Researcher: The target is UPF0235 protein MNODULE_06625 from Nitrospirota: MESPFRPYKSGALLHLRVTPNASRDSIEGCVMGMLRLKLRAIPAEGTANAACIRYLSKLFSLPKSRLEIVRGEKFREKWIWFKEVDQSVLNQQLDKILQAAE

The starting design is an 84-residue minibinder: SGELYRLIREYWGLYREIMAKRIIEEADIEAINRAFERLEAYFRRHGIKVAEEKMDSEEFVREVLRIAAELGEEGEEEGEAARR

Where does it sit?

Modeller: On target strands bearing Arg6, Leu13, Val70, Arg71, Glu77 and Trp79, and on loops bearing Tyr8, Lys9, Lys74 and Phe75. The binder reaches them with three helices and the connecting loops. Every structure and effect here is a computed prediction, not a measurement. Each design is compared with the parent sequence, the best so far.

Researcher: Take Glu53Asp + Asp56Asn + Phe60Tyr. Binder Glu53 shares a backbone hydrogen bond with target Lys74, Asp56 pairs with target Arg17, and Phe60 packs against target Phe75.

Modeller: Predicted affinity falls. Asp53 and Tyr60 keep those contacts, but neutral Asn56 loses the salt bridge, which may contribute.

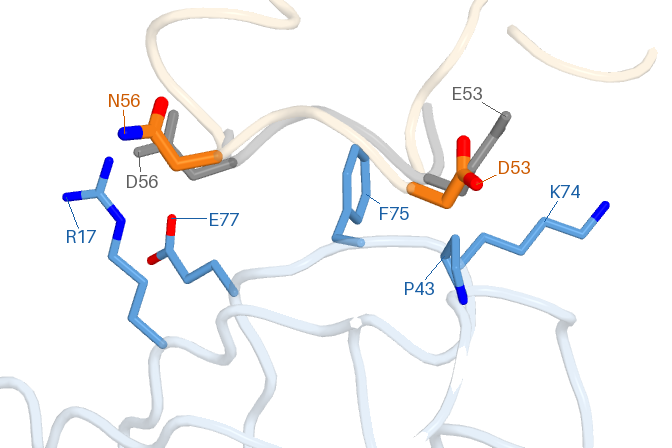
Glu53Asp and Asp56Asn near target Arg17, Lys74 and Glu77, with old side chains gray, new ones orange and target residues blue. In every panel, a dashed line is a polar contact in that particular model; the text follows the consensus of the predictions, so the two can differ.

Researcher: What about Ile18Leu + Ile24Gln + Ser57Tyr? Both isoleucines touch target Arg6, Ile18 also meets Trp79, and Ile24 lies along Pro7, Tyr8 and Leu13. Binder Ser57 hydrogen-bonds to target Glu77.

Modeller: That is predicted to be very harmful. Leu18 loosens, while Gln24 keeps its contacts but puts an amide on a largely nonpolar patch. Tyr57 spreads over target Arg71, Phe75 and Trp79 yet loses serine's side-chain bond to Glu77, so the extra bulk may be a poor trade.

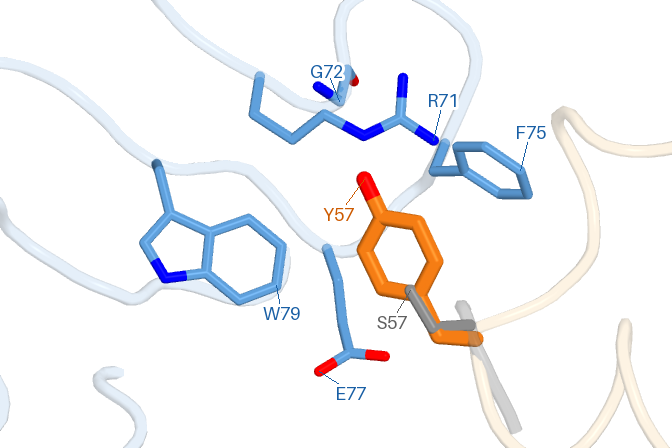
Ser57Tyr among target Arg71, Phe75, Glu77 and Trp79.

Researcher: And Arg22Leu + Phe36Leu + Met55Trp? Phe36, in the second helix, rests on target Phe75. The other two are loop residues that only graze the target.

Modeller: Predicted affinity falls sharply. No reliable binding arrangement emerges, so there are no new contacts to explain it.

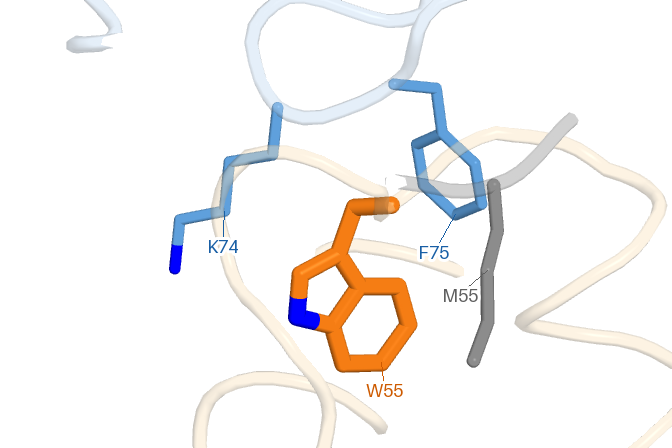
Met55Trp near target Lys74 and Phe75, overlaid on the parent's pose.

Researcher: Consider Arg22Asp + Asn33His + Phe36Trp. Binder Arg22 brushes target Arg6 and Pro7, Asn33 bonds to the backbone of target Val70, and Phe36 meets target Phe75.

Modeller: The set is predicted to be severely harmful, and the binder's placement is uncertain. The larger rings might crowd the interface, or the charge reversal might disturb the loop.

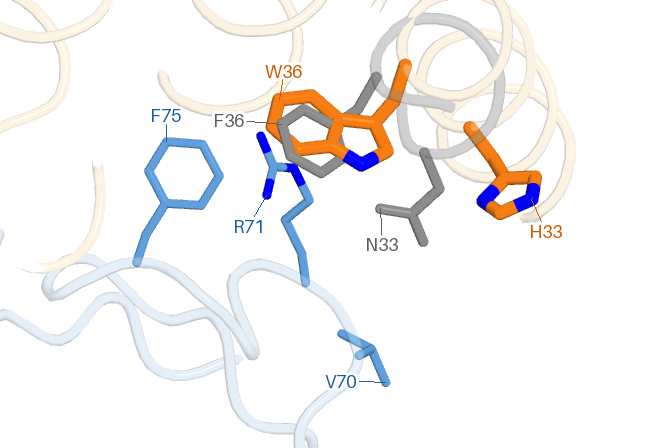
Asn33His and Phe36Trp near target Val70, Arg71 and Phe75, overlaid on the parent's pose.

Researcher: How does Tyr15Arg + Glu26Asp fare? Tyr15, in the first helix, bonds to target Glu77 and packs on Trp79. Binder Glu26 pairs with target Lys9.

Modeller: Here predicted affinity falls. Asp26 keeps its salt bridge. Arg15 forms one with target Glu77, but gives up the aromatic packing and brings positive charge close to target Arg71, probably at a net cost.

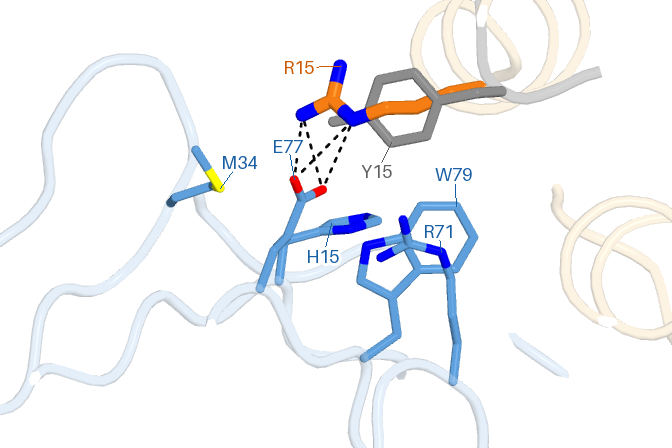
Tyr15Arg beside target Arg71, Glu77 and Trp79.

Researcher: Next is Arg22Tyr + Ile29Trp + Met55Ile. Binder Ile29 nestles against target Tyr8, Val70 and Trp79, while Arg22 and Met55 make only glancing contact.

Modeller: There is a steep fall in predicted affinity, with no dependable pose. Tryptophan may be too big for that spot, though either loop edit could also matter.

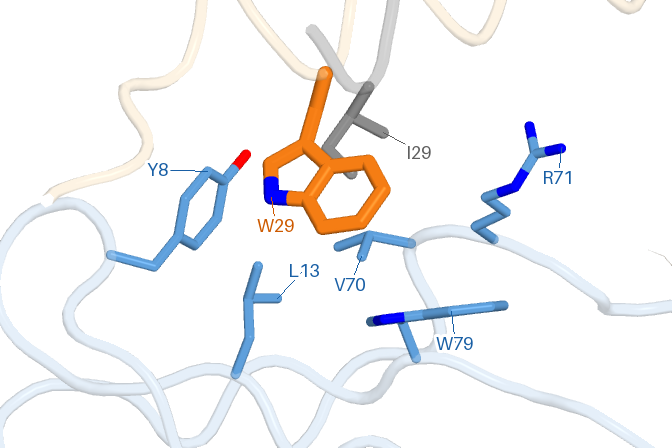
Ile29Trp with target Tyr8, Leu13, Val70 and Trp79.

Researcher: What of Ile29Trp + Asn33Met? That replaces the same packed isoleucine and the asparagine bonded to target Val70.

Modeller: It is predicted to be harmful. Trp29 reaches further, to target Leu13 and Arg71, but Met33 cannot make the hydrogen bond, and binder Ile23 and Ile24 lose contacts with target Pro7. The big ring may be displacing its neighbours.

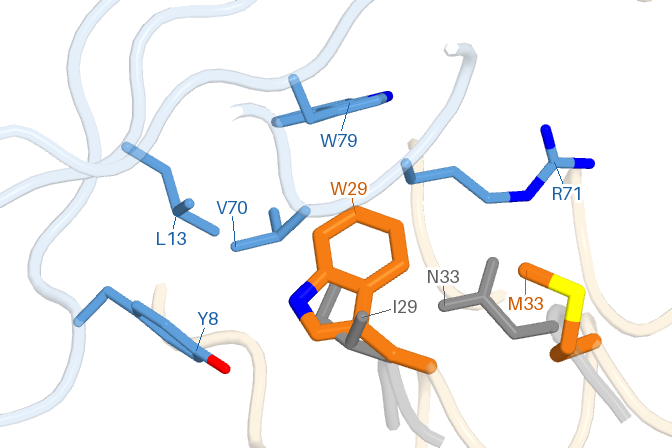
Ile29Trp and Asn33Met facing target Tyr8, Val70, Arg71 and Trp79.

Researcher: Now Lys54Arg + Phe60Lys. Binder Lys54 skims target Arg76, and Phe60, in the third helix, lies against target Phe75.

Modeller: Predicted affinity drops. Arg54 finds no lasting partner, and several backbone hydrogen bonds across the interface go. Lys60 leaves Phe75 and sits near target Arg17 and Arg76, where it is probably repelled.

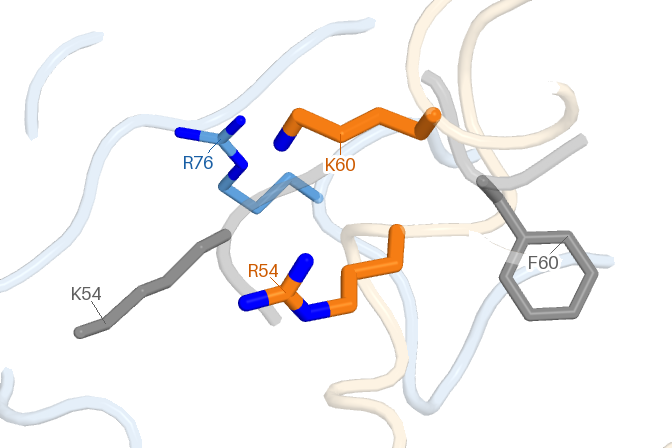
Phe60Lys and Lys54Arg near target Arg76, with the old binder overlaid on the new pose.

Researcher: And Glu52Tyr + Met55Phe? In the binder loop, Glu52 packs against target Phe75, and Met55 lightly touches target residues 75 to 77.

Modeller: The pair is predicted to be helpful and joins the parent sequence. Tyr52 covers both target Lys74 and Phe75, plausibly because a ring suits the lysine's carbon chain and the aromatic beside it. Phe55 stays peripheral and binder Glu53 loses its backbone bond. Neither edit can be credited alone.

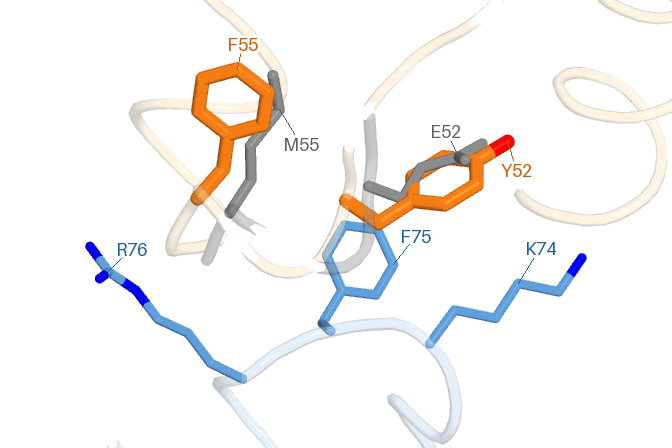
Glu52Tyr and Met55Phe beside target Lys74, Phe75 and Arg76.

Researcher: From that parent, take Tyr11Phe + Tyr52Pro + Phe55Met. Binder Tyr11 hydrogen-bonds to target Arg71, Tyr52 covers Lys74 and Phe75, and Phe55 grazes Phe75 and Arg76.

Modeller: Predicted affinity holds about level, and the parent stays. Phe11 loses the bond and Pro52 touches only Phe75, but binder Met55 and Glu53 gain backbone bonds to target Arg76 and Lys74. These may compensate.

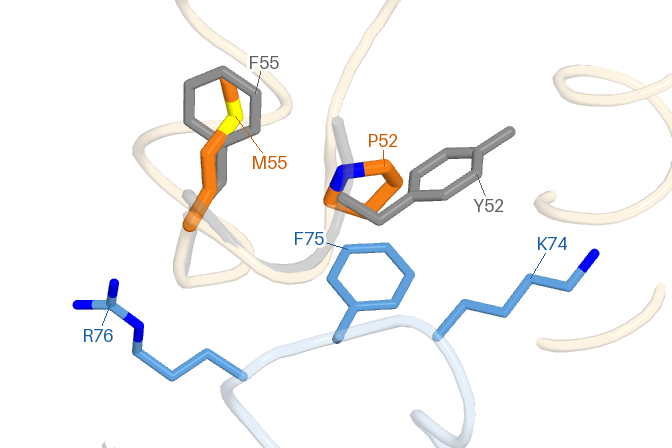
Tyr52Pro and Phe55Met by target Lys74, Phe75 and Arg76.

Researcher: What about Tyr11Glu + Glu26Asp, at the partners of target Arg71 and Lys9?

Modeller: They are predicted to be harmless, though not adopted. Glu11 makes a salt bridge with Arg71, while Asp26 keeps Lys9 and bonds to target Tyr8. This suggests Tyr15Arg was the costlier edit when paired with Asp26 earlier.

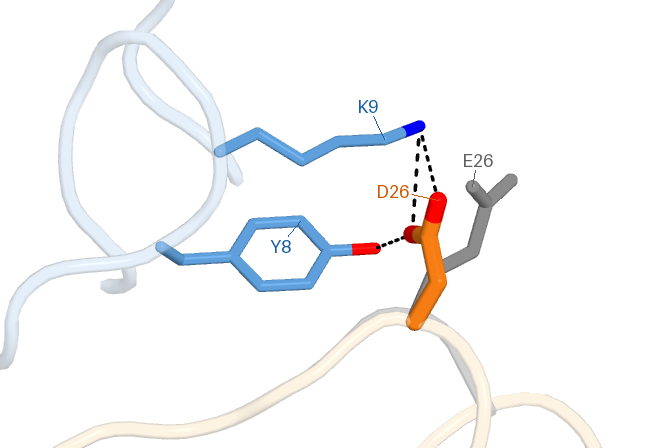
Glu26Asp next to target Tyr8 and Lys9.

Researcher: And Tyr11Leu + Ile18Leu + Phe36Tyr? The old residues contact target Arg71, Arg6 with Trp79, and Phe75, respectively.

Modeller: Predicted affinity scarcely moves, so the parent stands. Leu11 loses contact, Leu18 still packs on Trp79, and Tyr36 spans Phe75 and Arg71. The hydrogen bond from position 11 appears dispensable, and a similar ring seems acceptable at 36.

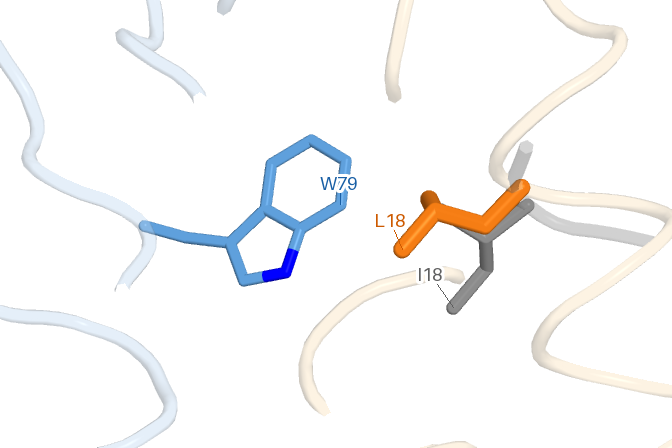
Ile18Leu against target Trp79.

Researcher: Consider Met19His + Asp56Ile + Glu59Phe. Binder Met19 touches target Arg6 and His15. In this parent, Asp56 only brushes target Arg76 and Glu77, and Glu59 pairs with Arg76.

Modeller: This design is predicted to be harmful. His19 adds packing on target Trp79 and Ile56 on Arg17 and Glu77, but Phe59 loses the salt bridge. Removing two acids beside the target's arginines is a plausible cause.

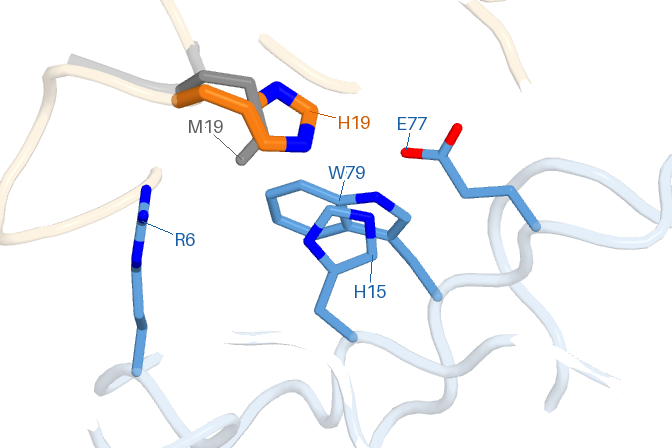
Met19His among target Arg6, His15 and Trp79.

Researcher: How about Tyr11Phe + Phe60Leu, where the old residues meet target Arg71 and Phe75?

Modeller: Both together are predicted to be harmless, leaving the parent in place. Phe11 and Leu60 each pack against Phe75, so position 60 apparently can manage with a nonaromatic hydrophobe.

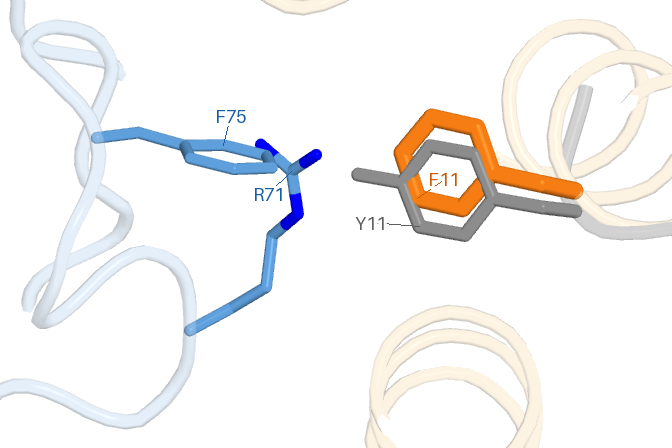
Tyr11Phe near target Arg71 and Phe75.

Researcher: Next, Ile29Met + Ile32Lys + Asp56Glu. Binder Ile29 packs on target Tyr8, Val70 and Trp79, Ile32 now just grazes Arg71, and Asp56 skims Arg76 and Glu77.

Modeller: Predicted affinity falls a long way. Met29 keeps its packing, and Lys32 and Glu56 form salt bridges with target Glu73 and Arg17. However, binder Tyr11 and Tyr15 leave target Arg71, and Tyr15 leaves Trp79. The new pairs may come at the expense of the central fit.

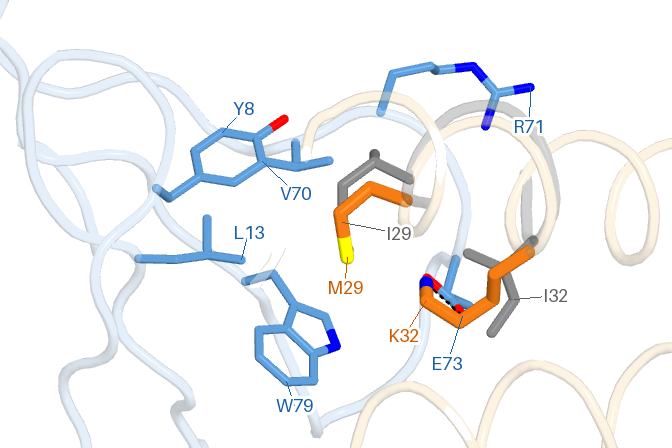
Ile29Met and Ile32Lys with target Tyr8, Val70, Glu73 and Trp79.

Researcher: What does Lys21Phe + Lys54Gln + Phe60Leu do? Binder Lys21 bonds through its backbone to target Arg6, Lys54 brushes Arg76, and Phe60 rests on Phe75.

Modeller: It is predicted to be strongly harmful. Phe21 loses Arg6 and merely skims target Glu2, and binder Ile24 loses its backbone bond to target Pro7. Gln54 and Leu60 contact much as before. As Leu60 was tolerated earlier, disruption of the loop around 21 is the likelier explanation.

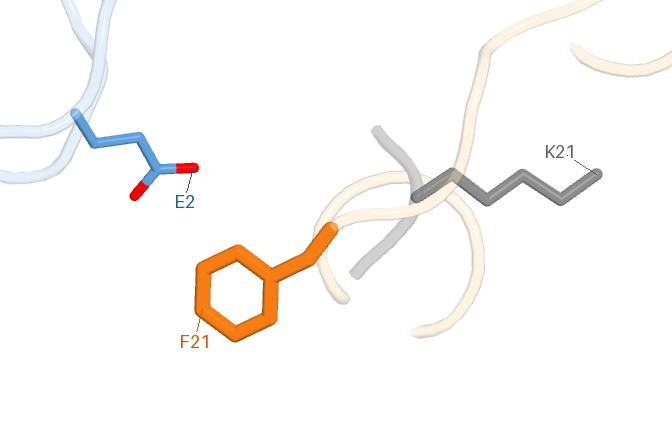
Lys21Phe near target Glu2, with the old binder overlaid on the new pose.

Researcher: And Ile29Arg + Phe55Tyr + Ser57Gly? Binder Ile29 sits on the Tyr8, Val70 and Trp79 patch, Phe55 grazes target Phe75 and Arg76, and Ser57 bonds to target Arg71 and Glu77.

Modeller: A large fall in predicted affinity follows, and the complex has no trustworthy arrangement. A charge on that nonpolar patch and the loss of serine's hydroxyl could each contribute.

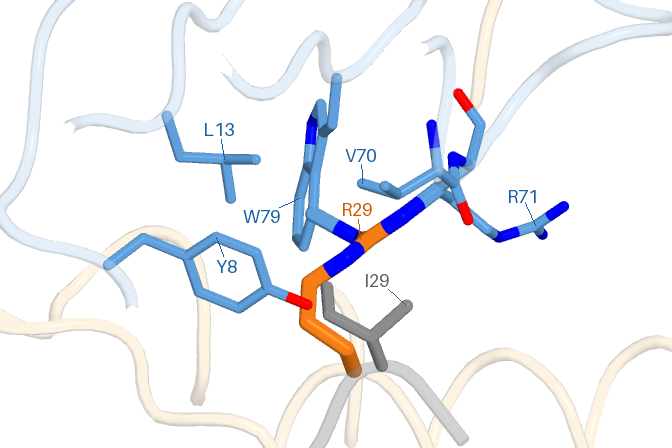
Ile29Arg with target Tyr8, Leu13, Val70 and Trp79.

Researcher: Consider Ile23Val + Ile24Val + Ala51Pro. Binder Ile23 packs on target Pro7. Ile24 bonds to that residue's backbone and touches Arg6, Tyr8 and Leu13. Ala51 has no lasting target contact.

Modeller: Predicted affinity rises, and all three edits are kept. The valines preserve those contacts, binder Met19 and Ile32 pack on target Trp79, and Glu53 regains its bond to target Lys74. Smaller branched side chains may seat better, and Pro51, still off the target, may stiffen its loop. Their shares are unknown.

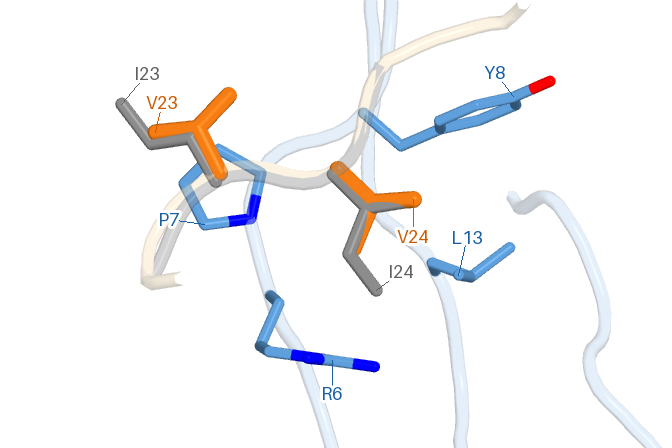
Ile24Val and Ile23Val along target Arg6, Pro7, Tyr8 and Leu13.

Researcher: Which design is best overall?

Modeller: That one, carrying Ile23Val + Ile24Val + Ala51Pro + Glu52Tyr + Met55Phe. Its interface is confidently modelled and its predicted affinity exceeds the start's: SGELYRLIREYWGLYREIMAKRVVEEADIEAINRAFERLEAYFRRHGIKVPYEKFDSEEFVREVLRIAAELGEEGEEEGEAARR

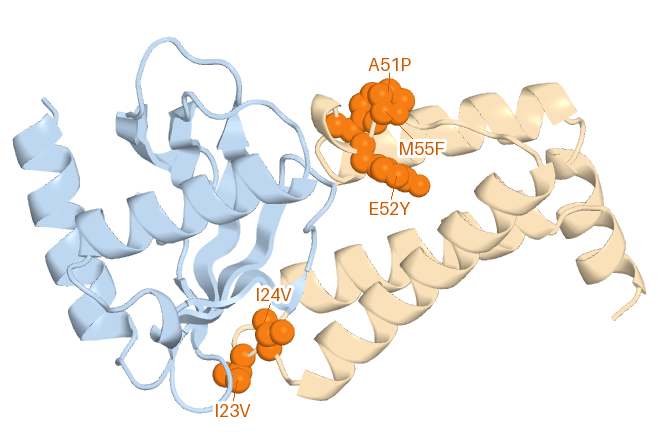
The final complex, with the target pale blue, the binder pale orange and side chains changed from the start as orange spheres.

Researcher: So what does this target want from a binder?

Modeller: The predictions favor nonpolar cover for two patches, although combined edits make single-position rules tentative. Around target Tyr8, Leu13, Val70 and Trp79, they favor compact branched side chains at binder 24, 29 and 32, isoleucine or leucine at 18, and tyrosine at 15. Around target Phe75, they favor phenylalanine or tyrosine at 36, phenylalanine or leucine at 60, and Tyr52 together with Phe55.

Polar contacts border these patches. The favored designs keep backbone bonds to target Arg6 and Pro7, Asn33 on the target's Val70 backbone, Ser57 on target Glu77, and binder acids at 26, 40 and 56 facing target Lys9, Lys74 and Arg17. Position 11 is permissive.

The predictions disfavor positive charge near the target's arginines, bulk or charge at 29, and replacing Ser57. Every design that changes Lys21 or Arg22 also does much worse, so a residue with little contact is not necessarily free to change.